Minibinder variants against Universal stress protein E

Target sequence: MPWSINKPVLVPFDFSEPSHAAIDKALEMVEDRSQVHVLHVLPIFVPLAPEGIPIEWSDDQRRIDQAMDLLKKEFAEKRYGGITEEVMIGDPGTVCADRAEQIEAGLIIVPSHGRSGLTRLLLGSVAERIVRLAKSPVLVLKI

Starting binder sequence: DEEIAAIFFRHEGNLYFLYKINGKYFAFNLNKDELKEFETLQDFLDYVESLDEELADFAKEVFGQ

All structures and binding effects described here are computed predictions, and experiments might show something different.

1. Predicted affinity with A6I is essentially unaltered. Binder Ala6, on the first strand, makes a backbone hydrogen bond with target Val140. Isoleucine keeps that bond and adds a contact with target Leu121, to no evident benefit. The starting design remains the parent, the best design so far and the one that receives the next mutations.

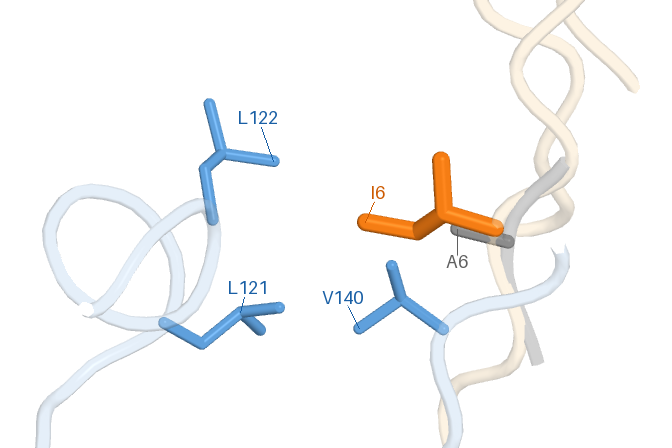
A6I beside target Leu121, Leu122 and Val140, with the old side chain in gray, the new one in orange and target residues in blue. These views use one predicted model apiece and draw its polar contacts as dashes; a bond that most other predictions lack is treated as absent in the text.

2. The F8L/L55W design is predicted to bind more weakly than the parent. Binder Phe8, on the first strand, rests against target Val131 and Val140 and shares a backbone hydrogen bond with Val138. Binder Leu55, on the second helix, meets target Pro137. The mutant cannot be placed reliably on the target, so its contacts are unknown and neither mutation can be singled out.

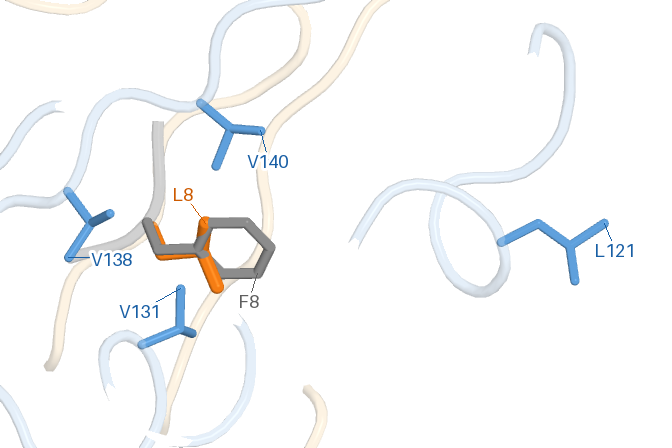
F8L with target Leu121, Val131, Val138 and Val140.

3. Modelling of R10A/L55H gives greatly impaired binding. Binder Arg10, on the first strand, hydrogen-bonds to the backbone of target Arg132 and Ala134, which an alanine side chain cannot do. Histidine also puts a polar ring where binder Leu55 meets target Pro137. Either could be costly, but there is no dependable bound structure to check.

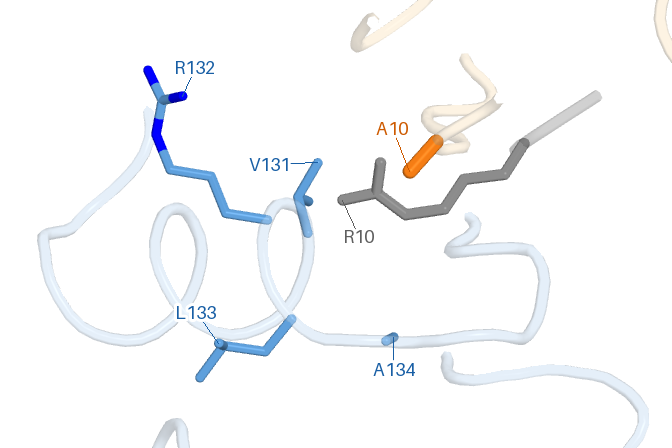
R10A with target Val131, Arg132, Leu133 and Ala134.

4. A6W in the binder is predicted to strengthen binding greatly. Trp6 keeps the backbone bond to target Val140 and lays its indole against target Gly114, Arg115, Ser116, Leu121, Leu123 and Val140. The broad ring probably buries surface that alanine and isoleucine leave exposed. Binder Glu3 also gains a hydrogen bond to target Ser116 and a salt bridge with Lys142, while binder Arg10 adds a bond to the backbone of target Val131. This design becomes the parent.

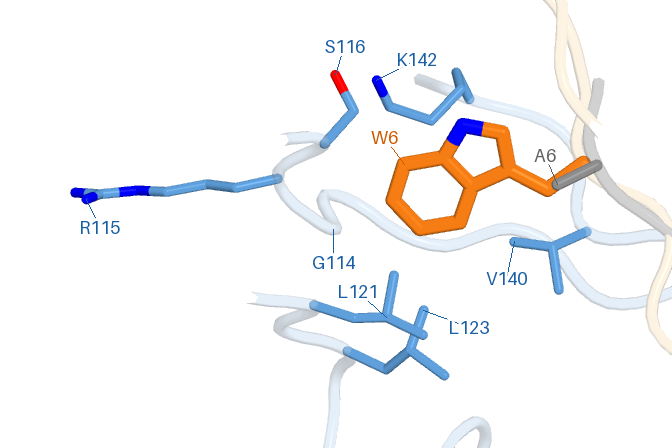
A6W with target Gly114, Arg115, Ser116, Leu121, Leu123 and Val140.

5. Predicted affinity with W6Y is reduced. Tyrosine retains the backbone bond and touches target Val140 and Lys142, but gives up Leu121, Leu123 and the stretch from Gly114 to Ser116. Binder Glu3 also loses its bond to target Ser116. A single ring seems too small to cover this patch as the indole does.

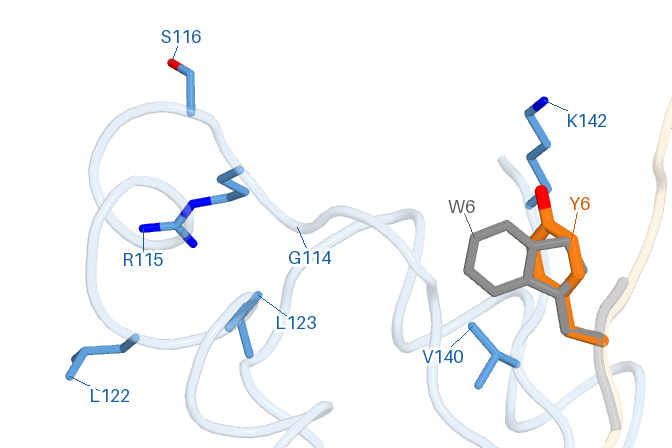
W6Y with target Gly114, Arg115, Ser116, Leu123, Val140 and Lys142.

6. The F8S design is expected to bind less tightly than the parent. Serine preserves the backbone bond to target Val138 but loses the ring's contacts with target Leu121, Leu123, Val131 and Val140, probably leaving these nonpolar side chains poorly covered. Binder Phe17 picks up target Val131, but binder Glu3 loses target Ser116 and Lys142, and binder Trp6 loses target Gly114.

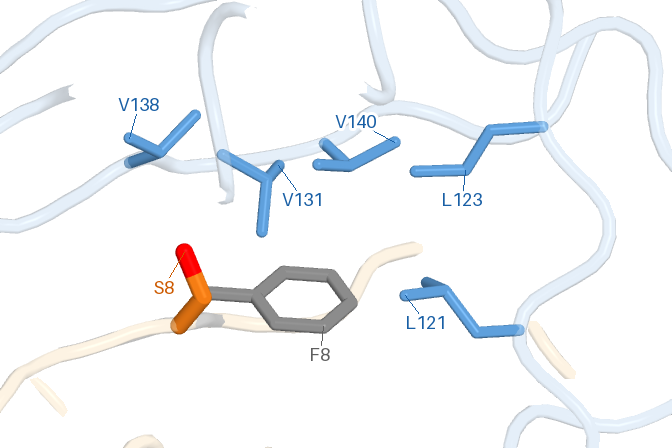
F8S with target Leu121, Leu123, Val131, Val138 and Val140.

7. Modelling of W6R/E61M gives severely impaired binding. Arg6 keeps the backbone bond, but of the indole's packing partners only target Leu121 remains, and binder Glu3 loses its links to target Ser116 and Lys142. On the binder's second helix, Met61 keeps the glutamate's contact with target Trp3 and adds Met29. A flexible, charged side chain on the nonpolar patch at position 6 is the likelier cause, though the mutations are not tested separately.

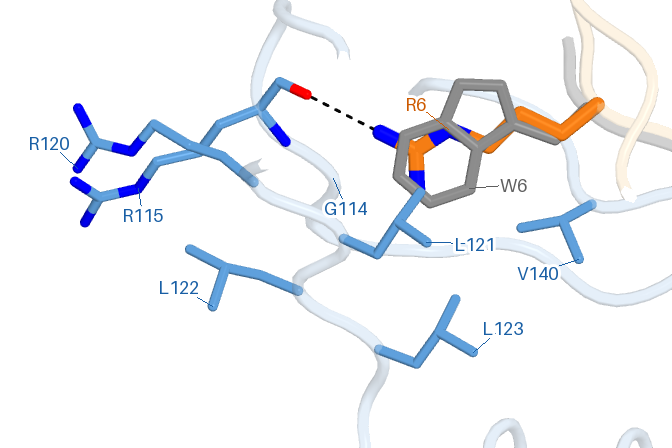
W6R with target Gly114, Arg115, Leu121, Leu123 and Val140.

8. F58M/E61Y in the binder is predicted to strengthen binding. Both residues sit on the second helix. Met58 keeps the phenylalanine's contacts with target Trp3 and Leu107 but drops Met29 and Leu139. Binder Tyr61 stays on target Trp3, reaches Met29 and hydrogen-bonds to Glu28, a mixed surface that plausibly suits a ring with a hydroxyl. Binder Glu54 gains a salt bridge with target Lys7, while binder Trp6 loses target Gly114. The gain belongs to the pair, and both mutations pass into the new parent.

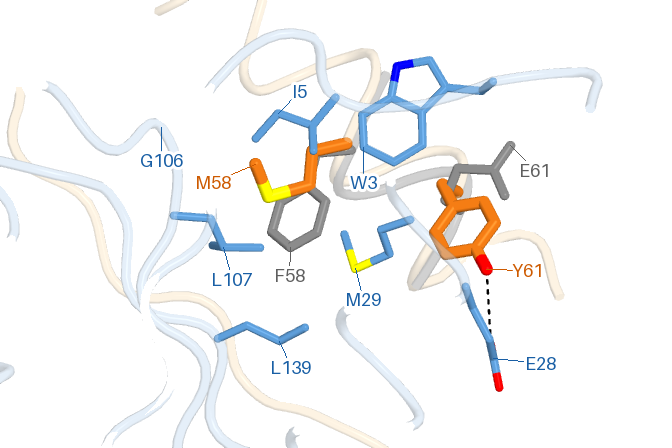
F58M/E61Y with target Trp3, Glu28, Met29, Leu107 and Leu139.

9. Predicted affinity with I4W/F8N is lower. In the binder's opening loop, Trp4 keeps the backbone bond to target Lys142 and adds contacts with Lys25 and Leu141, while binder Ala5 settles against target Leu139 and Leu141. Binder Asn8 retains target Val131 and the Val138 bond but loses Val140, and binder Arg10 loses its bond to target Val131. A polar residue at position 8 may cost more than the added packing returns, in line with F8S.

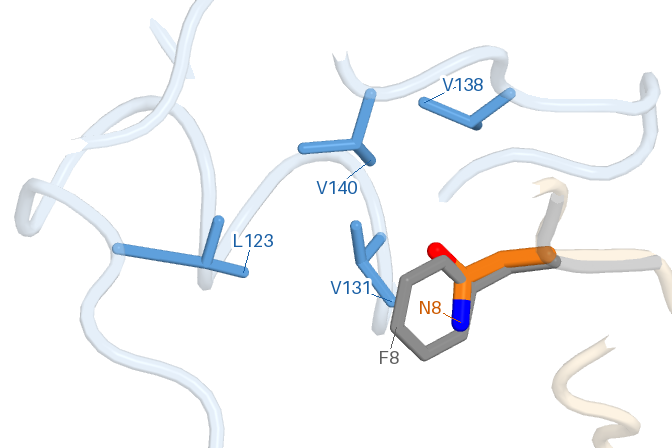
F8N with target Leu123, Val131, Val138 and Val140.

10. The M58V design has predicted binding on par with the parent. Valine touches target Trp3 and Leu107 just as methionine does, suggesting that a smaller nonpolar side chain is enough here. The parent keeps Met58.

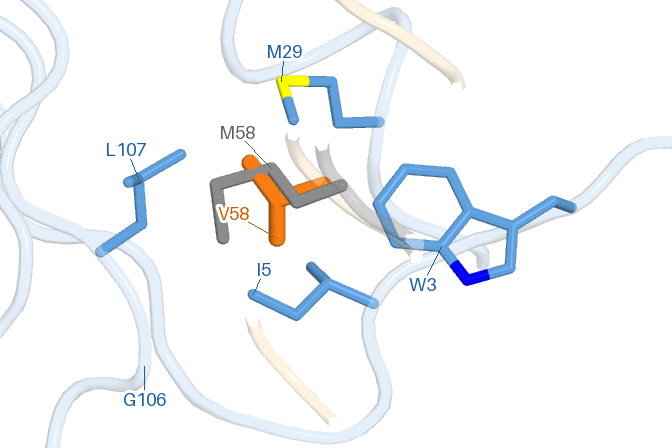
M58V with target Trp3, Ile5, Met29 and Leu107.

11. Modelling of M58R gives impaired binding. Arginine leaves target Trp3 and Leu107 for target Ile5 and Met29, and neighbouring binder Asp57 also loses target Trp3. This largely nonpolar surface probably offers little compensation for burying a charge.

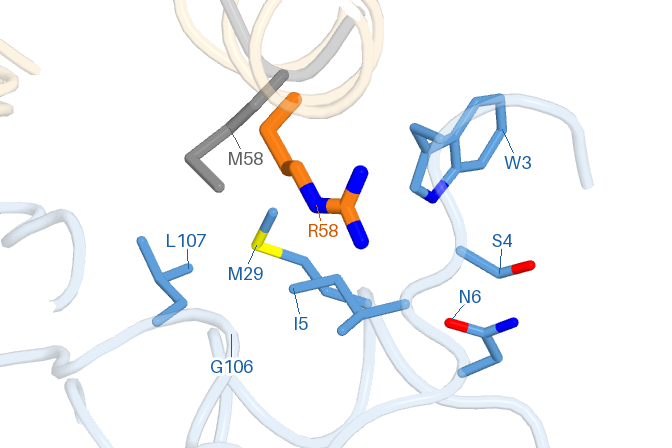
M58R with target Trp3, Ile5, Met29 and Leu107.

12. W6F in the binder is predicted to weaken binding. In this parent Trp6 lies against target Leu121 and Val140. Phenylalanine keeps both contacts and the backbone bond, and adds target Lys142, so the contacts alone do not explain the decline. The larger indole may simply bury more surface.

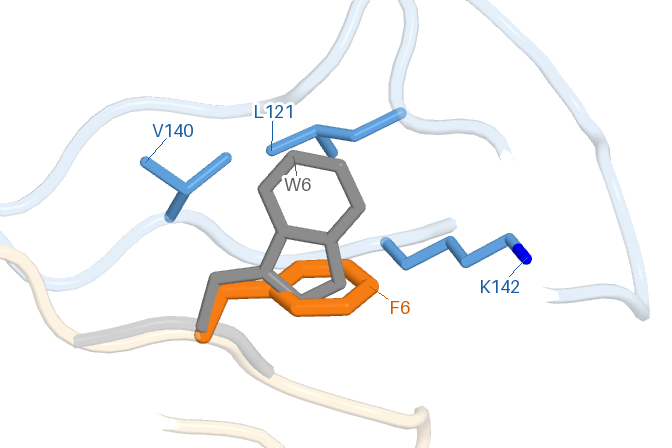
W6F with target Leu121, Val140 and Lys142.

13. Predicted affinity with F9L/Y61E is sharply reduced. Binder Phe9, on the first strand, sits against target Pro137, which leucine only grazes. Returning position 61 to glutamate keeps target Trp3 but forfeits Met29 and the hydrogen bond to Glu28, whose negative charge may now repel it. Losing either ring could contribute.

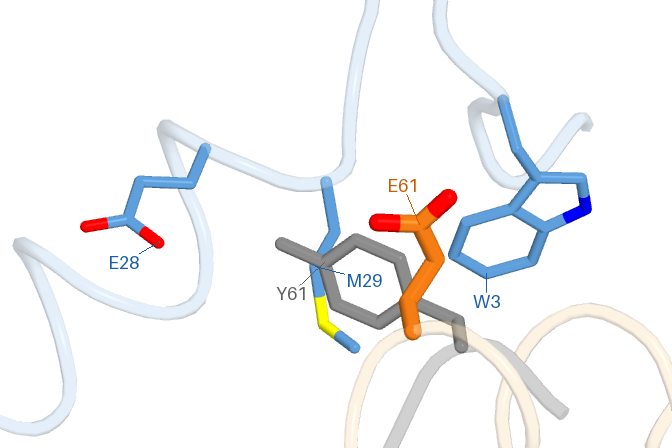
Y61E with target Trp3, Glu28 and Met29.

14. The A5I/L15A design is predicted to bind far more weakly than the parent. On the binder's first strand, isoleucine presses against target Leu139 and Leu141, which Ala5 only brushes. On the second strand, Ala15 loses the leucine's faint contact with target Val131. Binder Phe8 and Val62 also lose target Val140 and Leu139, respectively. Crowding at position 5 or loss of support from position 15 could be shifting the interface.

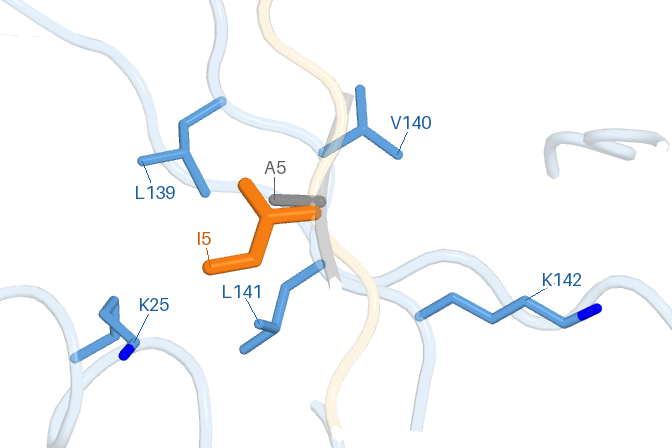
A5I with target Lys25, Leu139, Val140 and Leu141.

15. Modelling of A5S gives poorer binding. Like alanine, serine only skims target Leu139, Val140 and Leu141, and it adds a marginal contact with Lys142. So small a difference explains little, although a hydroxyl may be unfavourable beside the leucines.

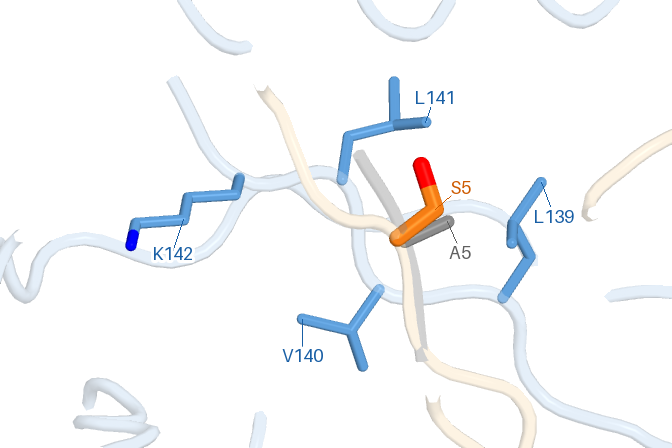
A5S with target Leu139, Val140, Leu141 and Lys142.

16. W6I in the binder is expected to weaken binding. The backbone bond to target Val140 survives, but side-chain packing against target Leu121 and Val140 disappears. As with A6I, hydrophobicity without the indole's reach appears insufficient.

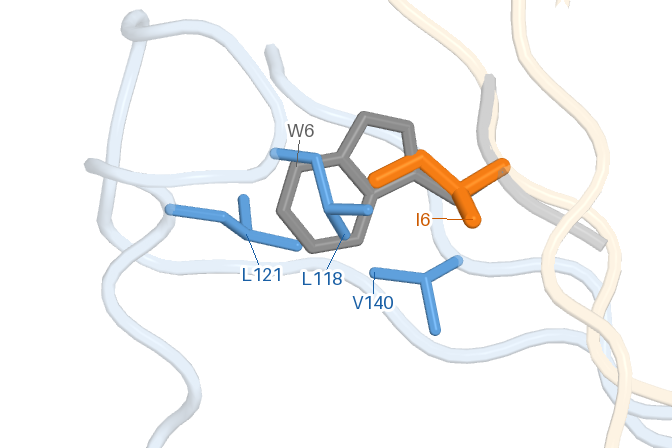
W6I with target Leu118, Leu121 and Val140.

17. Predicted affinity with F17R is greatly improved. Binder Phe17, on the second strand, touches target Leu121 in the starting design but has no persistent target contact in the parent, and Arg17 has none either. The contacts therefore do not explain the gain, and an effect on the binder's fold or charge is only a possibility. This design becomes the parent.

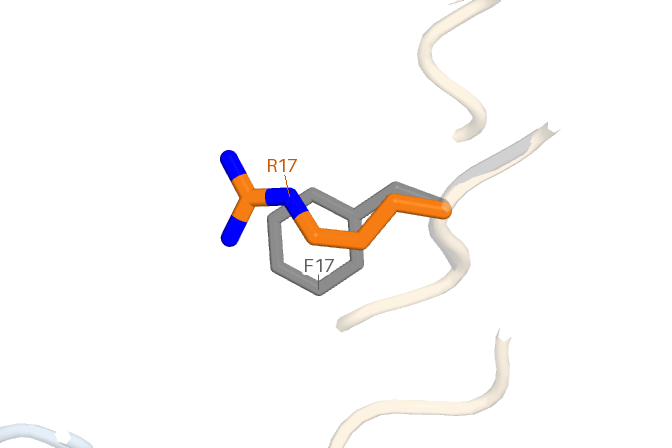
F17R, with no target residue near enough to be drawn.

18. The D57F design is predicted to bind about as well as the parent. On the binder's second helix, aspartate and phenylalanine both lie against target Trp3, and the mutant loses the salt bridge between binder Glu54 and target Lys7. The ring brings no evident net benefit, and Asp57 stays.

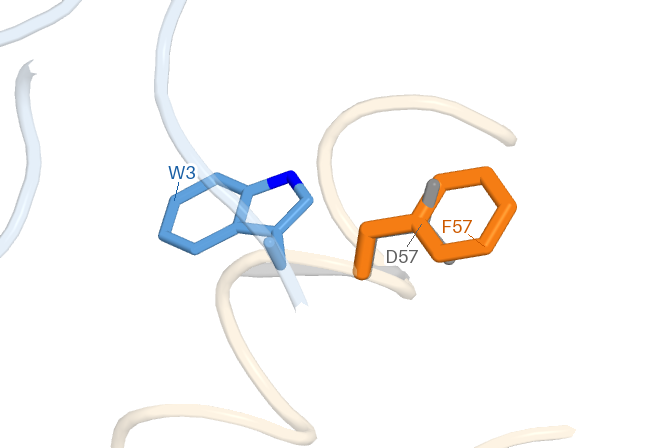
D57F with target Trp3.

19. Modelling of E2Q/F8Y gives essentially unaltered binding. In the binder's opening loop, Glu2 forms a salt bridge with target Lys142, whereas neutral glutamine finds no lasting partner. Binder Tyr8 reproduces the phenylalanine's contacts with target Val131 and Val140 and its backbone bond to Val138, suggesting that either ring fits. Neither mutation is carried forward.

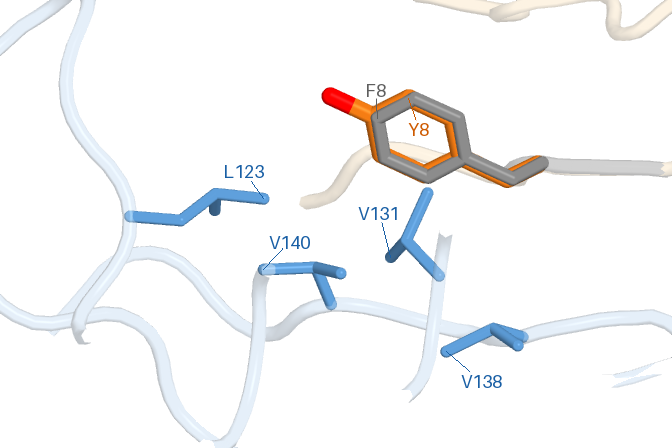
F8Y with target Leu123, Val131, Val138 and Val140.

The best design overall is design 17, which carries A6W/F17R/F58M/E61Y and is predicted to bind far better than the start, with a confidently modelled interface.

Its sequence: DEEIAWIFFRHEGNLYRLYKINGKYFAFNLNKDELKEFETLQDFLDYVESLDEELADMAKYVFGQ

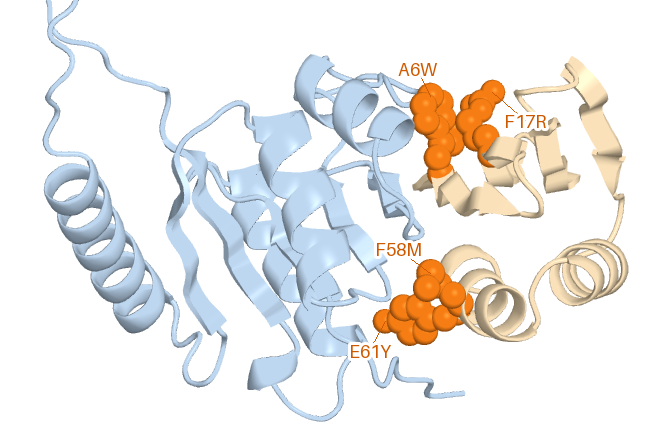
The whole final complex, with the target in pale blue, the binder in pale orange and side chains that differ from the start as orange spheres.

The predictions favor a binder that pairs with the target's last strand, with backbone bonds from binder positions 4, 6 and 8 to target Lys142, Val140 and Val138. Position 6 does best with tryptophan, which covers target Leu121 and Leu123, and position 8 with an aromatic ring over target Val131 and Val140. The best design also keeps binder Phe9 and Leu55 on target Pro137, and binder Arg10 bonded to the backbone of target Val131, Arg132 and Ala134, though none of these three is mutated alone.

On the second helix, the predictions favor methionine or valine at position 58, against target Trp3 and Leu107, together with tyrosine at 61, reaching target Trp3, Glu28 and Met29. They also prefer arginine to phenylalanine at binder position 17, for reasons the contacts do not reveal. They disfavor smaller replacements for binder Trp6, small polar residues at 8, serine in place of Ala5 and arginine at 58. Extra contacts alone do not reliably improve predicted binding.